The target is an XRE family transcriptional regulator from Eubacterium.

Target sequence: MFYYNIKESGKRIKELRKAKGLTQEKLSEKIGISCQGLKMIECGINGARIDTFVYLAEVLDTTIDYLVLGRSCMVIDDE

Starting minibinder: SRAEEIQSRIADLARENGFGDKARLFAELAARYGEEEAEKEMAKRFSAEEARKAVELAKLLFPFFDLVGDGGEDVDEDKAERILDAVERIFQ

Modelled complex:
């Protein structure tokens, strides 16, 4: 079942950041938090704030749903 | 790796004791205003004991994060173990 696991969320952030070729310094700069704050999020000491997840999803080209819950978005064609 | 295991243990201890957010706040204040001013601000917002513990935790964690780094370089496991022991003492 999907739930917010702070440690797994941090791992997904780190994996996506590395896949984009971004350092922690560069990503933290882009999302407007300290590098130490990003390190704490990635290692699971802190959960990210909702506004930080918004910026992370944008910069990492993913969804908040994936970052928080690990839920892959299925494409649903609805009106 | 052993360093990732130690990092995970430290994260568990900080989160279980409610100090992760306080340590993050101190780090952000220290980056912006310097450590002396950050310590003063922490003491205004929290009890003296809570502020002291949060500052100690942050000061232990940030050298540790520098050791592990982004690139996954070799980590001195003995130093990492000592950092874990110190973190455990904060919450003992």
């Amino acid at each position: 079942m999907f739930y917010y696991n702070i440690k797994e969320s941090g791992k997904r952030i780190k994996e996506l950041r590395k896949a984009k070729g971004l350092t922690q310094e560069k990503l933290s700069e882009k999302i407007g938090i300290s590098c130490q704050g990003l390190k704490m999020i990635e290692c699971g000491i802190n959960g990210a704030r909702i506004d930080t997840f918004v910026y992370l999803a944008e910069v990492l080209d993913t969804t908040i749903d994936y970052l928080v819950l690990g839920r892959s978005c299925m494409v649903i064609d609805d009106e | 790796s052993r360093a990732e295991e130690i990092q995970s243990r430290i994260a568990d201890l900080a989160r279980e004791n409610g100090f992760g957010d306080k340590a993050r706040l101190f780090a952000e204040l220290a980056a912006r205003y310097g450590e002396e001013e950050a310590e003063k601000e922490m003491a205004k917002r929290f009890s003296a004991e809570e502020a002291r513990k949060a500052v100690e935790l942050a000061k232990l964690l940030f050298p540790f994060f520098d050791l592990v780094g982004d690139g996954g370089e070799d980590v001195d496991e003995d130093k990492a173990e000592r950092i874990l022991d110190a973190v455990e003492r904060i919450f003992q």

All structures and binding changes described here were computed, and none was checked by experiment.

## Mutant 1: G20T

G20T, in binder helix 2, reduced predicted binding. Gly20 had lightly brushed the target's Met40, Ile45 and Asn46, and with threonine there the binder could not be placed reliably. A branched side chain may not fit so close to the target, though the uncertain structure cannot confirm this. Glycine stayed.

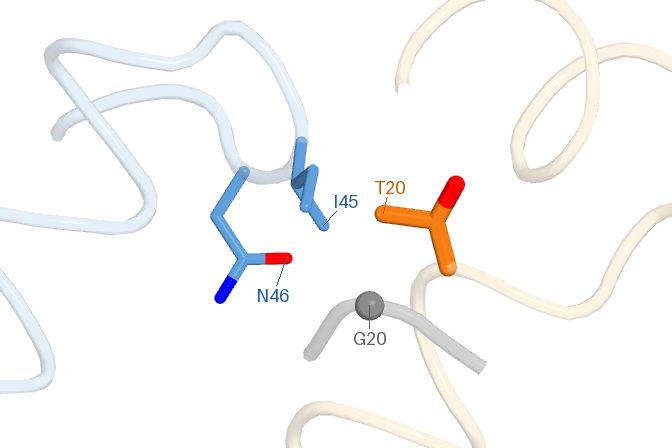
G20T, with the old residue in gray, the new one in orange, and target Ile45 and Asn46 in blue. Only one of the repeated predictions is pictured each time, with dashes for its possible hydrogen bonds; some don't hold up in repeat predictions, and the text doesn't count them.

## Mutant 2: G71D

The calculation favored the loop replacement G71D. Gly71 had made no lasting contact, whereas aspartate just reached the target's Lys18, plausibly drawn by its opposite charge. Elsewhere, binder Glu28 gained a hydrogen bond to the backbone of target Ser34, and several packing contacts shifted, so the benefit may not have been purely local. This became the working design.

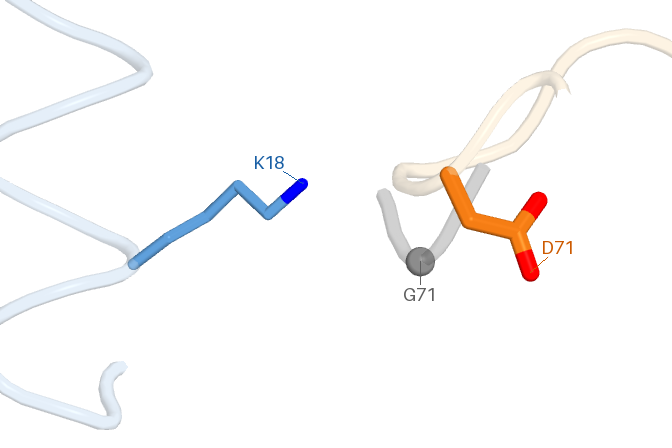
G71D near target Lys18, with the old binder overlaid on the new pose.

## Mutant 3: R15E

With R15E in helix 1, the modelled interaction got stronger. Arg15 had rested against the target's Lys7 and Ile45 and hydrogen-bonded to its Gly44 backbone, but had also put a positive charge beside that lysine. Glutamate held no steady contact, so relief of repulsion may have outweighed the losses. R15E was carried forward.

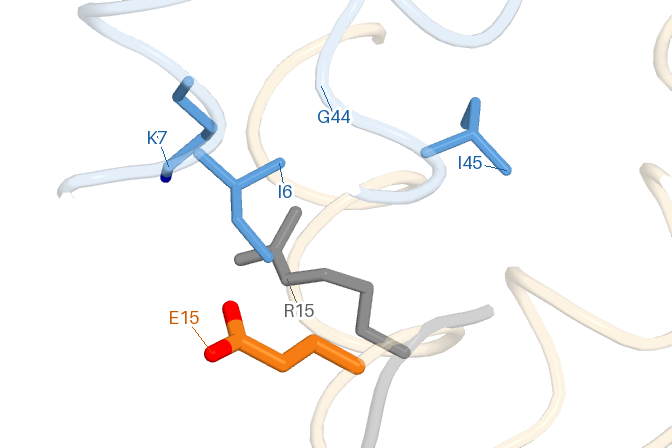
R15E with target Ile6, Lys7, Gly44 and Ile45.

## Mutant 4: R24M and L61F

Pairing R24M in helix 2 with L61F in helix 4 greatly reduced predicted binding. Met24 kept arginine's contacts with target Gly37 and Asn46 and added Met40, while Phe61 met target Met40 and Ile45 just as leucine had. These contacts do not explain the drop, and neither replacement can be blamed alone. Both were discarded.

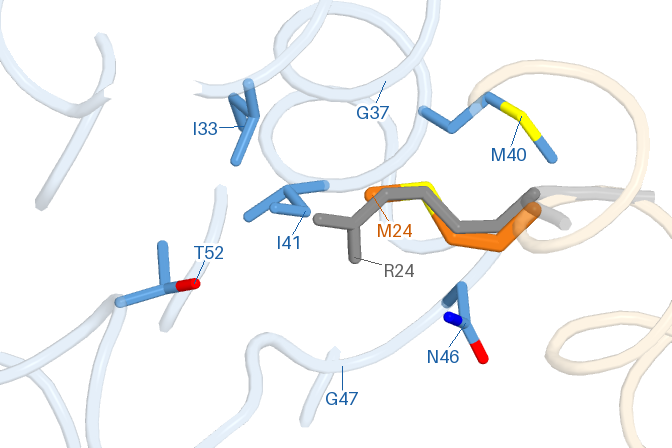
R24M among target residues including Gly37, Met40 and Asn46.

## Mutant 5: E15R and A31D

E15R together with A31D in helix 2 improved predicted binding, and both entered the working design. Arg15 recovered its old contacts and also touched target Ile6. Asp31 settled against target Ser34, which alanine had only grazed.

This mutant differed from mutant 2 only by A31D, yet surpassed mutant 3, which had itself surpassed mutant 2. That points to a benefit from Asp31, perhaps because a longer, polar side chain suits the serine.

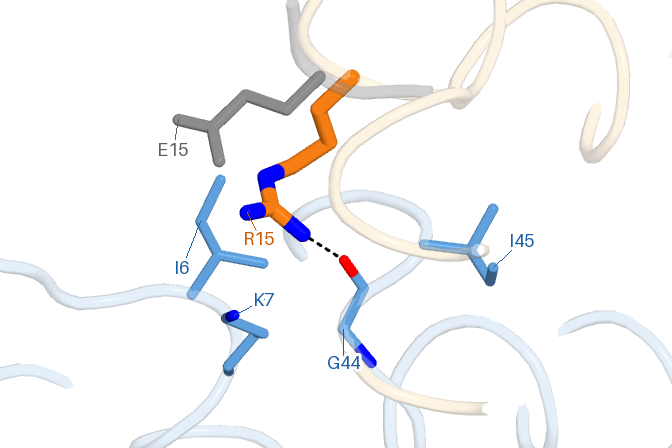
E15R with target Ile6, Lys7, Gly44 and Ile45.

## Mutant 6: Q7A and R24Q

The combination of Q7A in helix 1 and R24Q was disfavored and dropped. Alanine kept little of Gln7's contact with target Cys43. Gln24 added contact with target Met40 and a hydrogen bond to target Asn46, while binder Ala27 lost touch with Met40. This mutant alone could not separate the two effects.

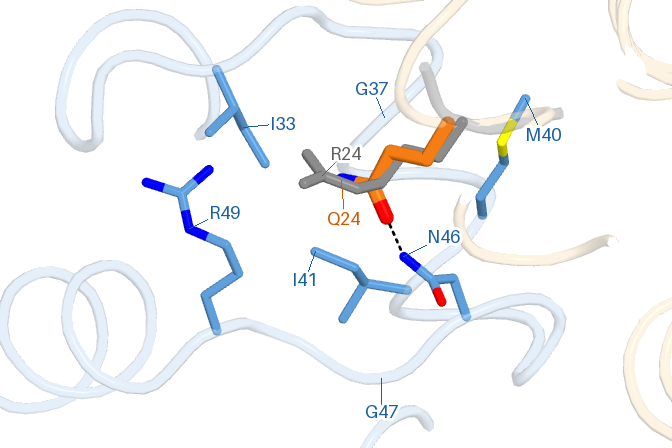
R24Q among target residues including Gly37, Met40 and Asn46.

## Mutant 7: G69D

G69D, in the same loop as Asp71, made the modelled interaction much weaker and was not kept. Glycine had skimmed target Lys14, and aspartate only skimmed Lys14 and Lys18. Farther away, the binder's Arg15, Ala27 and Glu28 each lost an interaction. The loop may need glycine's backbone freedom more than another negative charge.

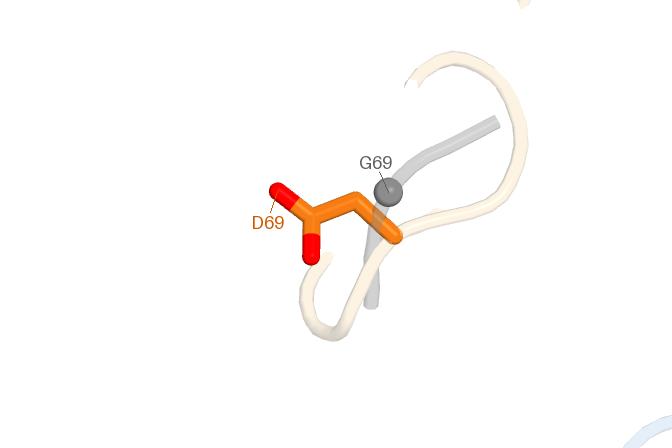
G69D, with no target residue close enough to be drawn.

## Mutant 8: K79A

Predicted binding was essentially unchanged by K79A in helix 5. Neither lysine nor alanine made a persistent contact with the target, consistent with a position outside the interface. The working design retained Lys79.

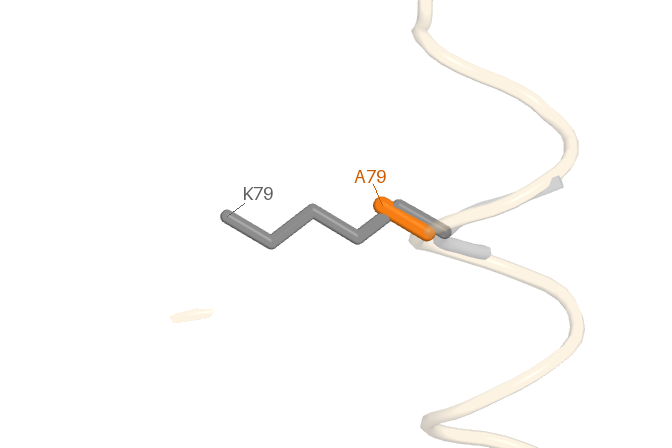
K79A, with no target residue near enough to appear.

## Mutant 9: A27L

A27L in helix 2 was strongly disfavored by the calculation. Ala27 had nestled against target Met40, but leucine met target Gln36 instead, and binder Arg15 lost its packing against the target's Ile6, Lys7 and Ile45. The larger side chain probably did not fit beside Met40 and shifted the binder. Alanine stayed.

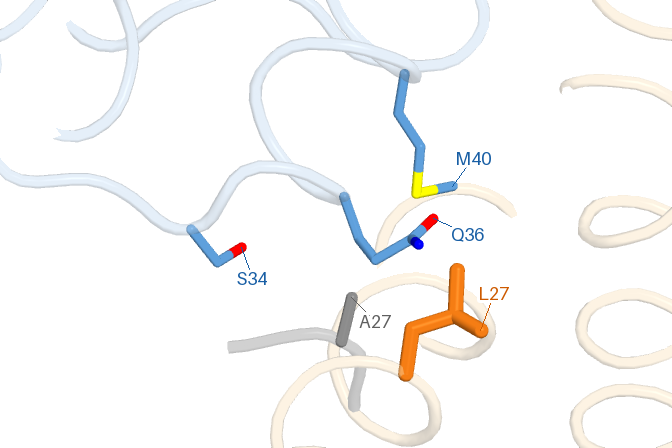
A27L with target Ser34, Gln36 and Met40.

## Mutant 10: E28Y

Predicted binding fell sharply with E28Y in helix 2. Glu28 had lain against the target's Ile33 and Ser34, hydrogen-bonding to both the backbone and side chain of the serine. Tyrosine held no stable contact, and binder Asp31 also lost Ser34. A carboxylate seems to suit this polar loop in a way a bulky ring cannot, and Glu28 remained.

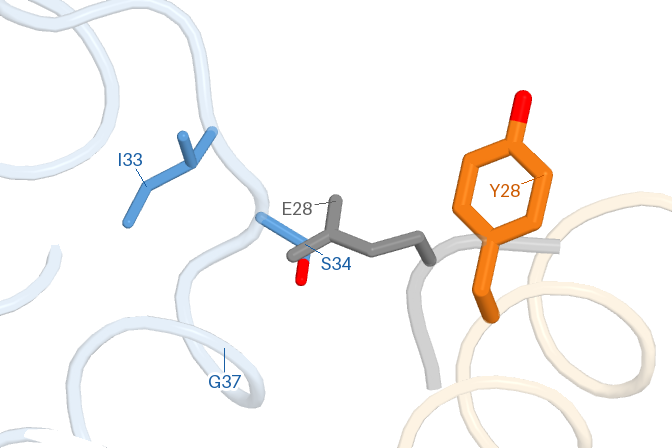
E28Y with target Ile33, Ser34 and Gly37.

## Mutant 11: S8Y

S8Y in helix 1 weakened the modelled interaction and was set aside. Serine's hydrogen bond to target Lys7 gave way to a ring lying against target Lys7 and Lys11, while the binder's Arg15 and Ala27 lost packing. The added surface apparently did not repay those losses.

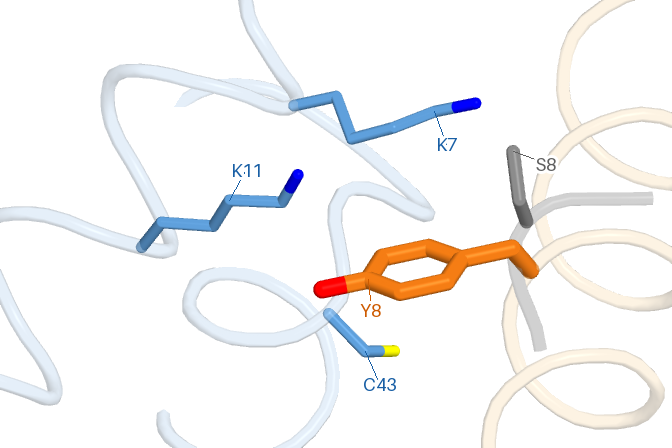
S8Y with target Lys7, Lys11 and Cys43.

## Mutant 12: Q7Y

The calculation strongly disfavored Q7Y. Gln7 had sat against target Cys43, but the tyrosine mutant gave no trustworthy bound arrangement, so its contacts are unknown. Crowding by the rigid ring is one possible cause. Glutamine was retained.

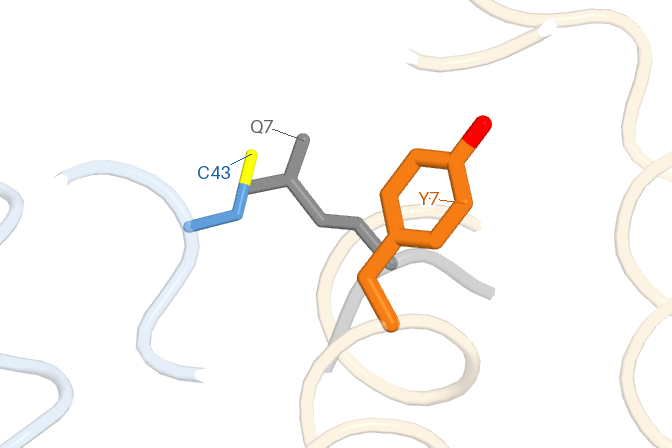
Q7Y with target Cys43.

## Mutant 13: R24F

R24F greatly improved predicted binding and joined the working design. Phenylalanine kept arginine's contacts with target Gly37 and Asn46 and added Met40 and Ile41, while binder Ala23 also came against Met40. This largely nonpolar patch probably suits an aromatic ring better than a charged chain. Methionine and glutamine, each tried alongside another replacement, had reached Met40 but not Ile41.

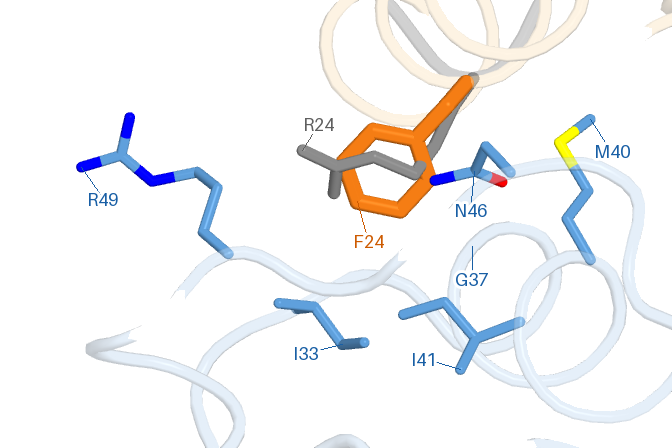
R24F among target residues including Gly37, Met40, Ile41 and Asn46.

## Mutant 14: Q7A

On its own, Q7A left predicted binding about the same. Contact with target Cys43 faded at position 7, but binder Ala11 picked it up and binder Ala14 met target Ile45, possibly compensating. This suggests that R24Q was the liability in mutant 6, although the background had since changed. Gln7 stayed.

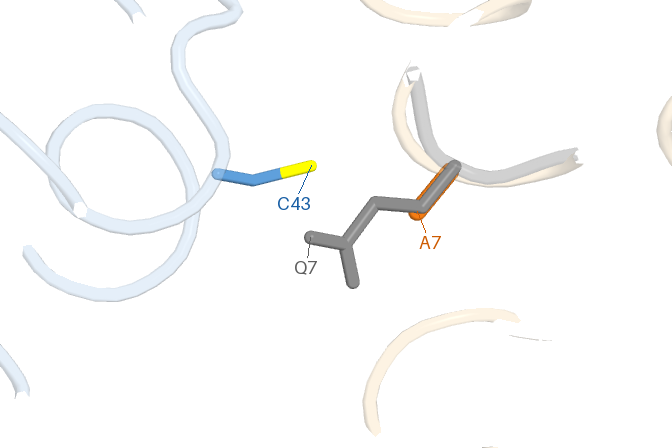
Q7A with target Cys43.

## Mutant 15: L61E

The modelled interaction got much weaker with L61E. Leu61 had covered the target's Met40 and Ile45, whereas glutamate kept only Ile45. Binder Ala23 also lost Met40, and binder Asp70 lost its salt bridge to target Lys14. Burying a charge against these hydrophobic side chains was probably costly, and leucine was retained.

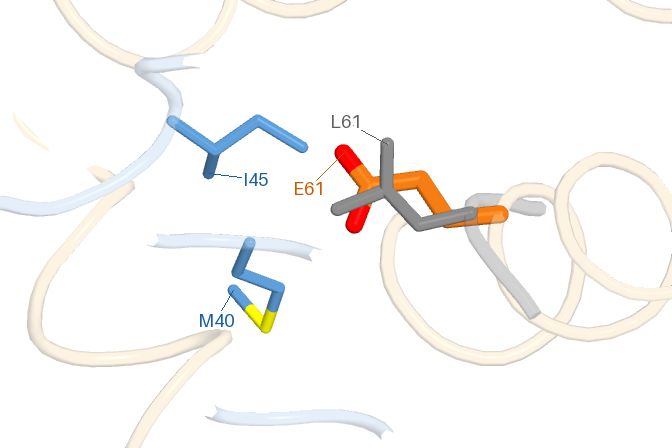
L61E with target Met40 and Ile45.

## Mutant 16: A23F

A23F in helix 2 reduced predicted binding by a wide margin and was discarded. The ring kept alanine's contact with target Met40 and added Ile45, but binder Ala27 lost Met40 and binder Arg15 lost target Ile6 and Ile45. The extra bulk seems to have displaced its neighbors.

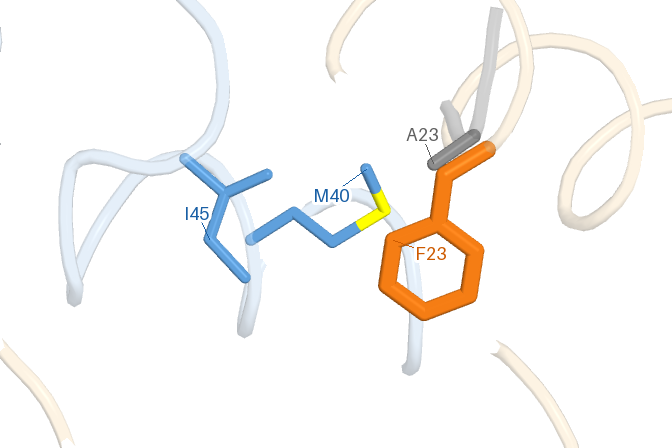
A23F with target Met40 and Ile45.

## Mutant 17: F24W

F24W made little difference to the modelled interaction. Tryptophan preserved the contacts with target Gly37, Met40 and Asn46 and traded Ile41 for Arg49. The patch appears to accept either ring, so aromatic coverage may matter more than touching Ile41 specifically. The working design kept Phe24.

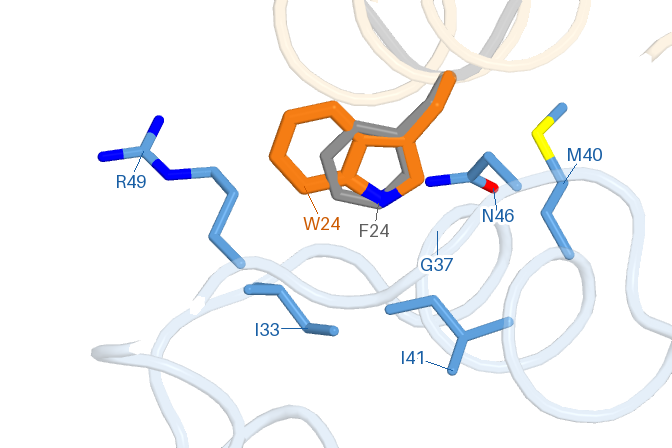
F24W among target residues including Met40, Ile41, Asn46 and Arg49.

## Mutant 18: A11L

A11L in helix 1 was disfavored and not adopted. Alanine had fitted against target Gly44 and Ile45, while leucine met Cys43 and Ile45. Binder Gln7 lost target Cys43 and binder Ala23 lost target Met40, suggesting that a small residue here lets the binder sit more closely.

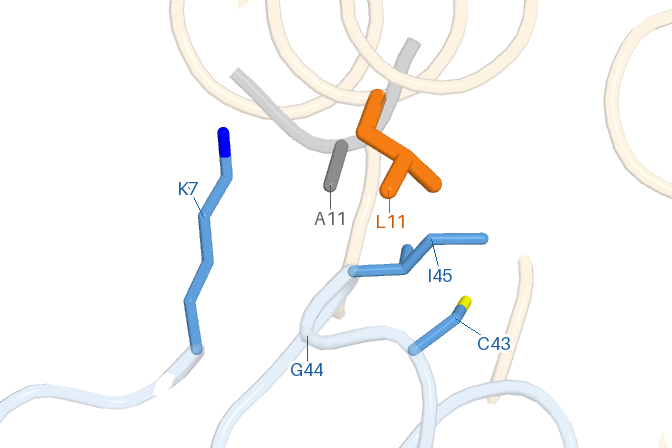
A11L with target Lys7, Cys43, Gly44 and Ile45.

## Mutant 19: S8W and E28I

Together, S8W and E28I sharply reduced predicted binding. Trp8 spread over target Lys7, Lys11 and Cys43 but lacked serine's hydrogen bond, and Ile28 only brushed target Ser34, forfeiting glutamate's hydrogen bonds. Both losses echoed the tyrosine mutants at these positions, though their shares cannot be separated. Neither replacement was kept.

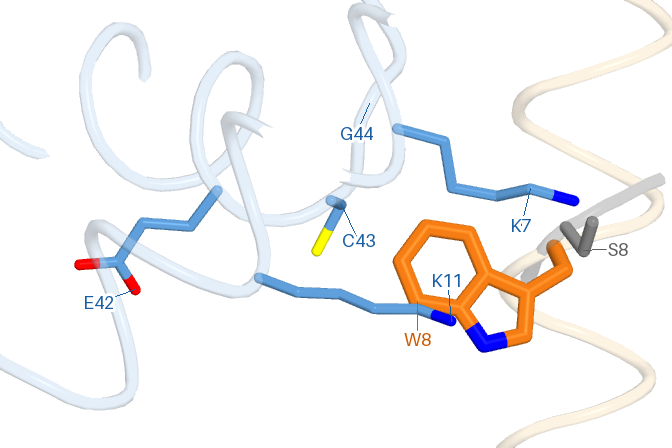
S8W among target residues including Lys7, Lys11 and Cys43.

## What this target wants

The best design was mutant 13, which carried R24F, A31D and G71D and had far better predicted binding than the start.

Final sequence: SRAEEIQSRIADLARENGFGDKAFLFAELADRYGEEEAEKEMAKRFSAEEARKAVELAKLLFPFFDLVGDDGEDVDEDKAERILDAVERIFQ

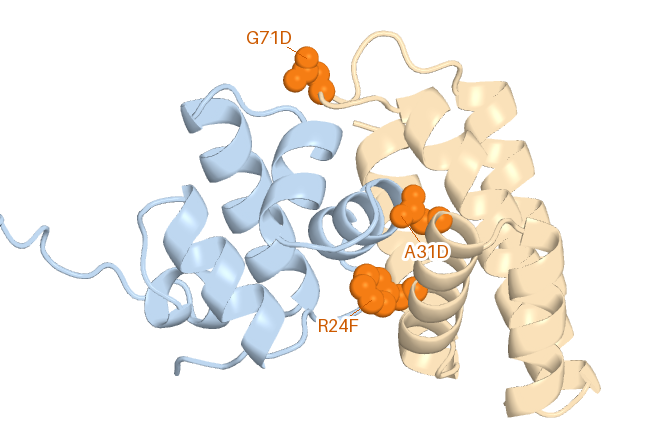
The final complex, with the target pale blue, the binder pale orange and side chains that differ from the start as orange spheres.

In this confidently modelled complex, the predictions favor a nonpolar center around the target's Met40 and Ile45. The binder supplies it with an aromatic ring at position 24, Leu61 and small alanines at 11, 23 and 27. Its Phe62 and Phe65 add packing nearby but were never varied.

Around that center, the predictions favor polar partners: binder Glu28 and Asp31 at target Ser34, and binder Ser8 at target Lys7, which also pairs with the binder's untested Asp12. In the binder's loop, Asp70 and Asp71 form salt bridges to the target's basic patch of Lys14, Arg17 and Lys18.

The calculations argue against a negative charge at binder position 61, a bulky ring at 7, larger side chains at 11, 23 or 27, and replacing Gly20 or Gly69. They also disfavor trading the hydrogen bonds of Ser8 or Glu28 for bulk, even when the new side chain touches more of the target.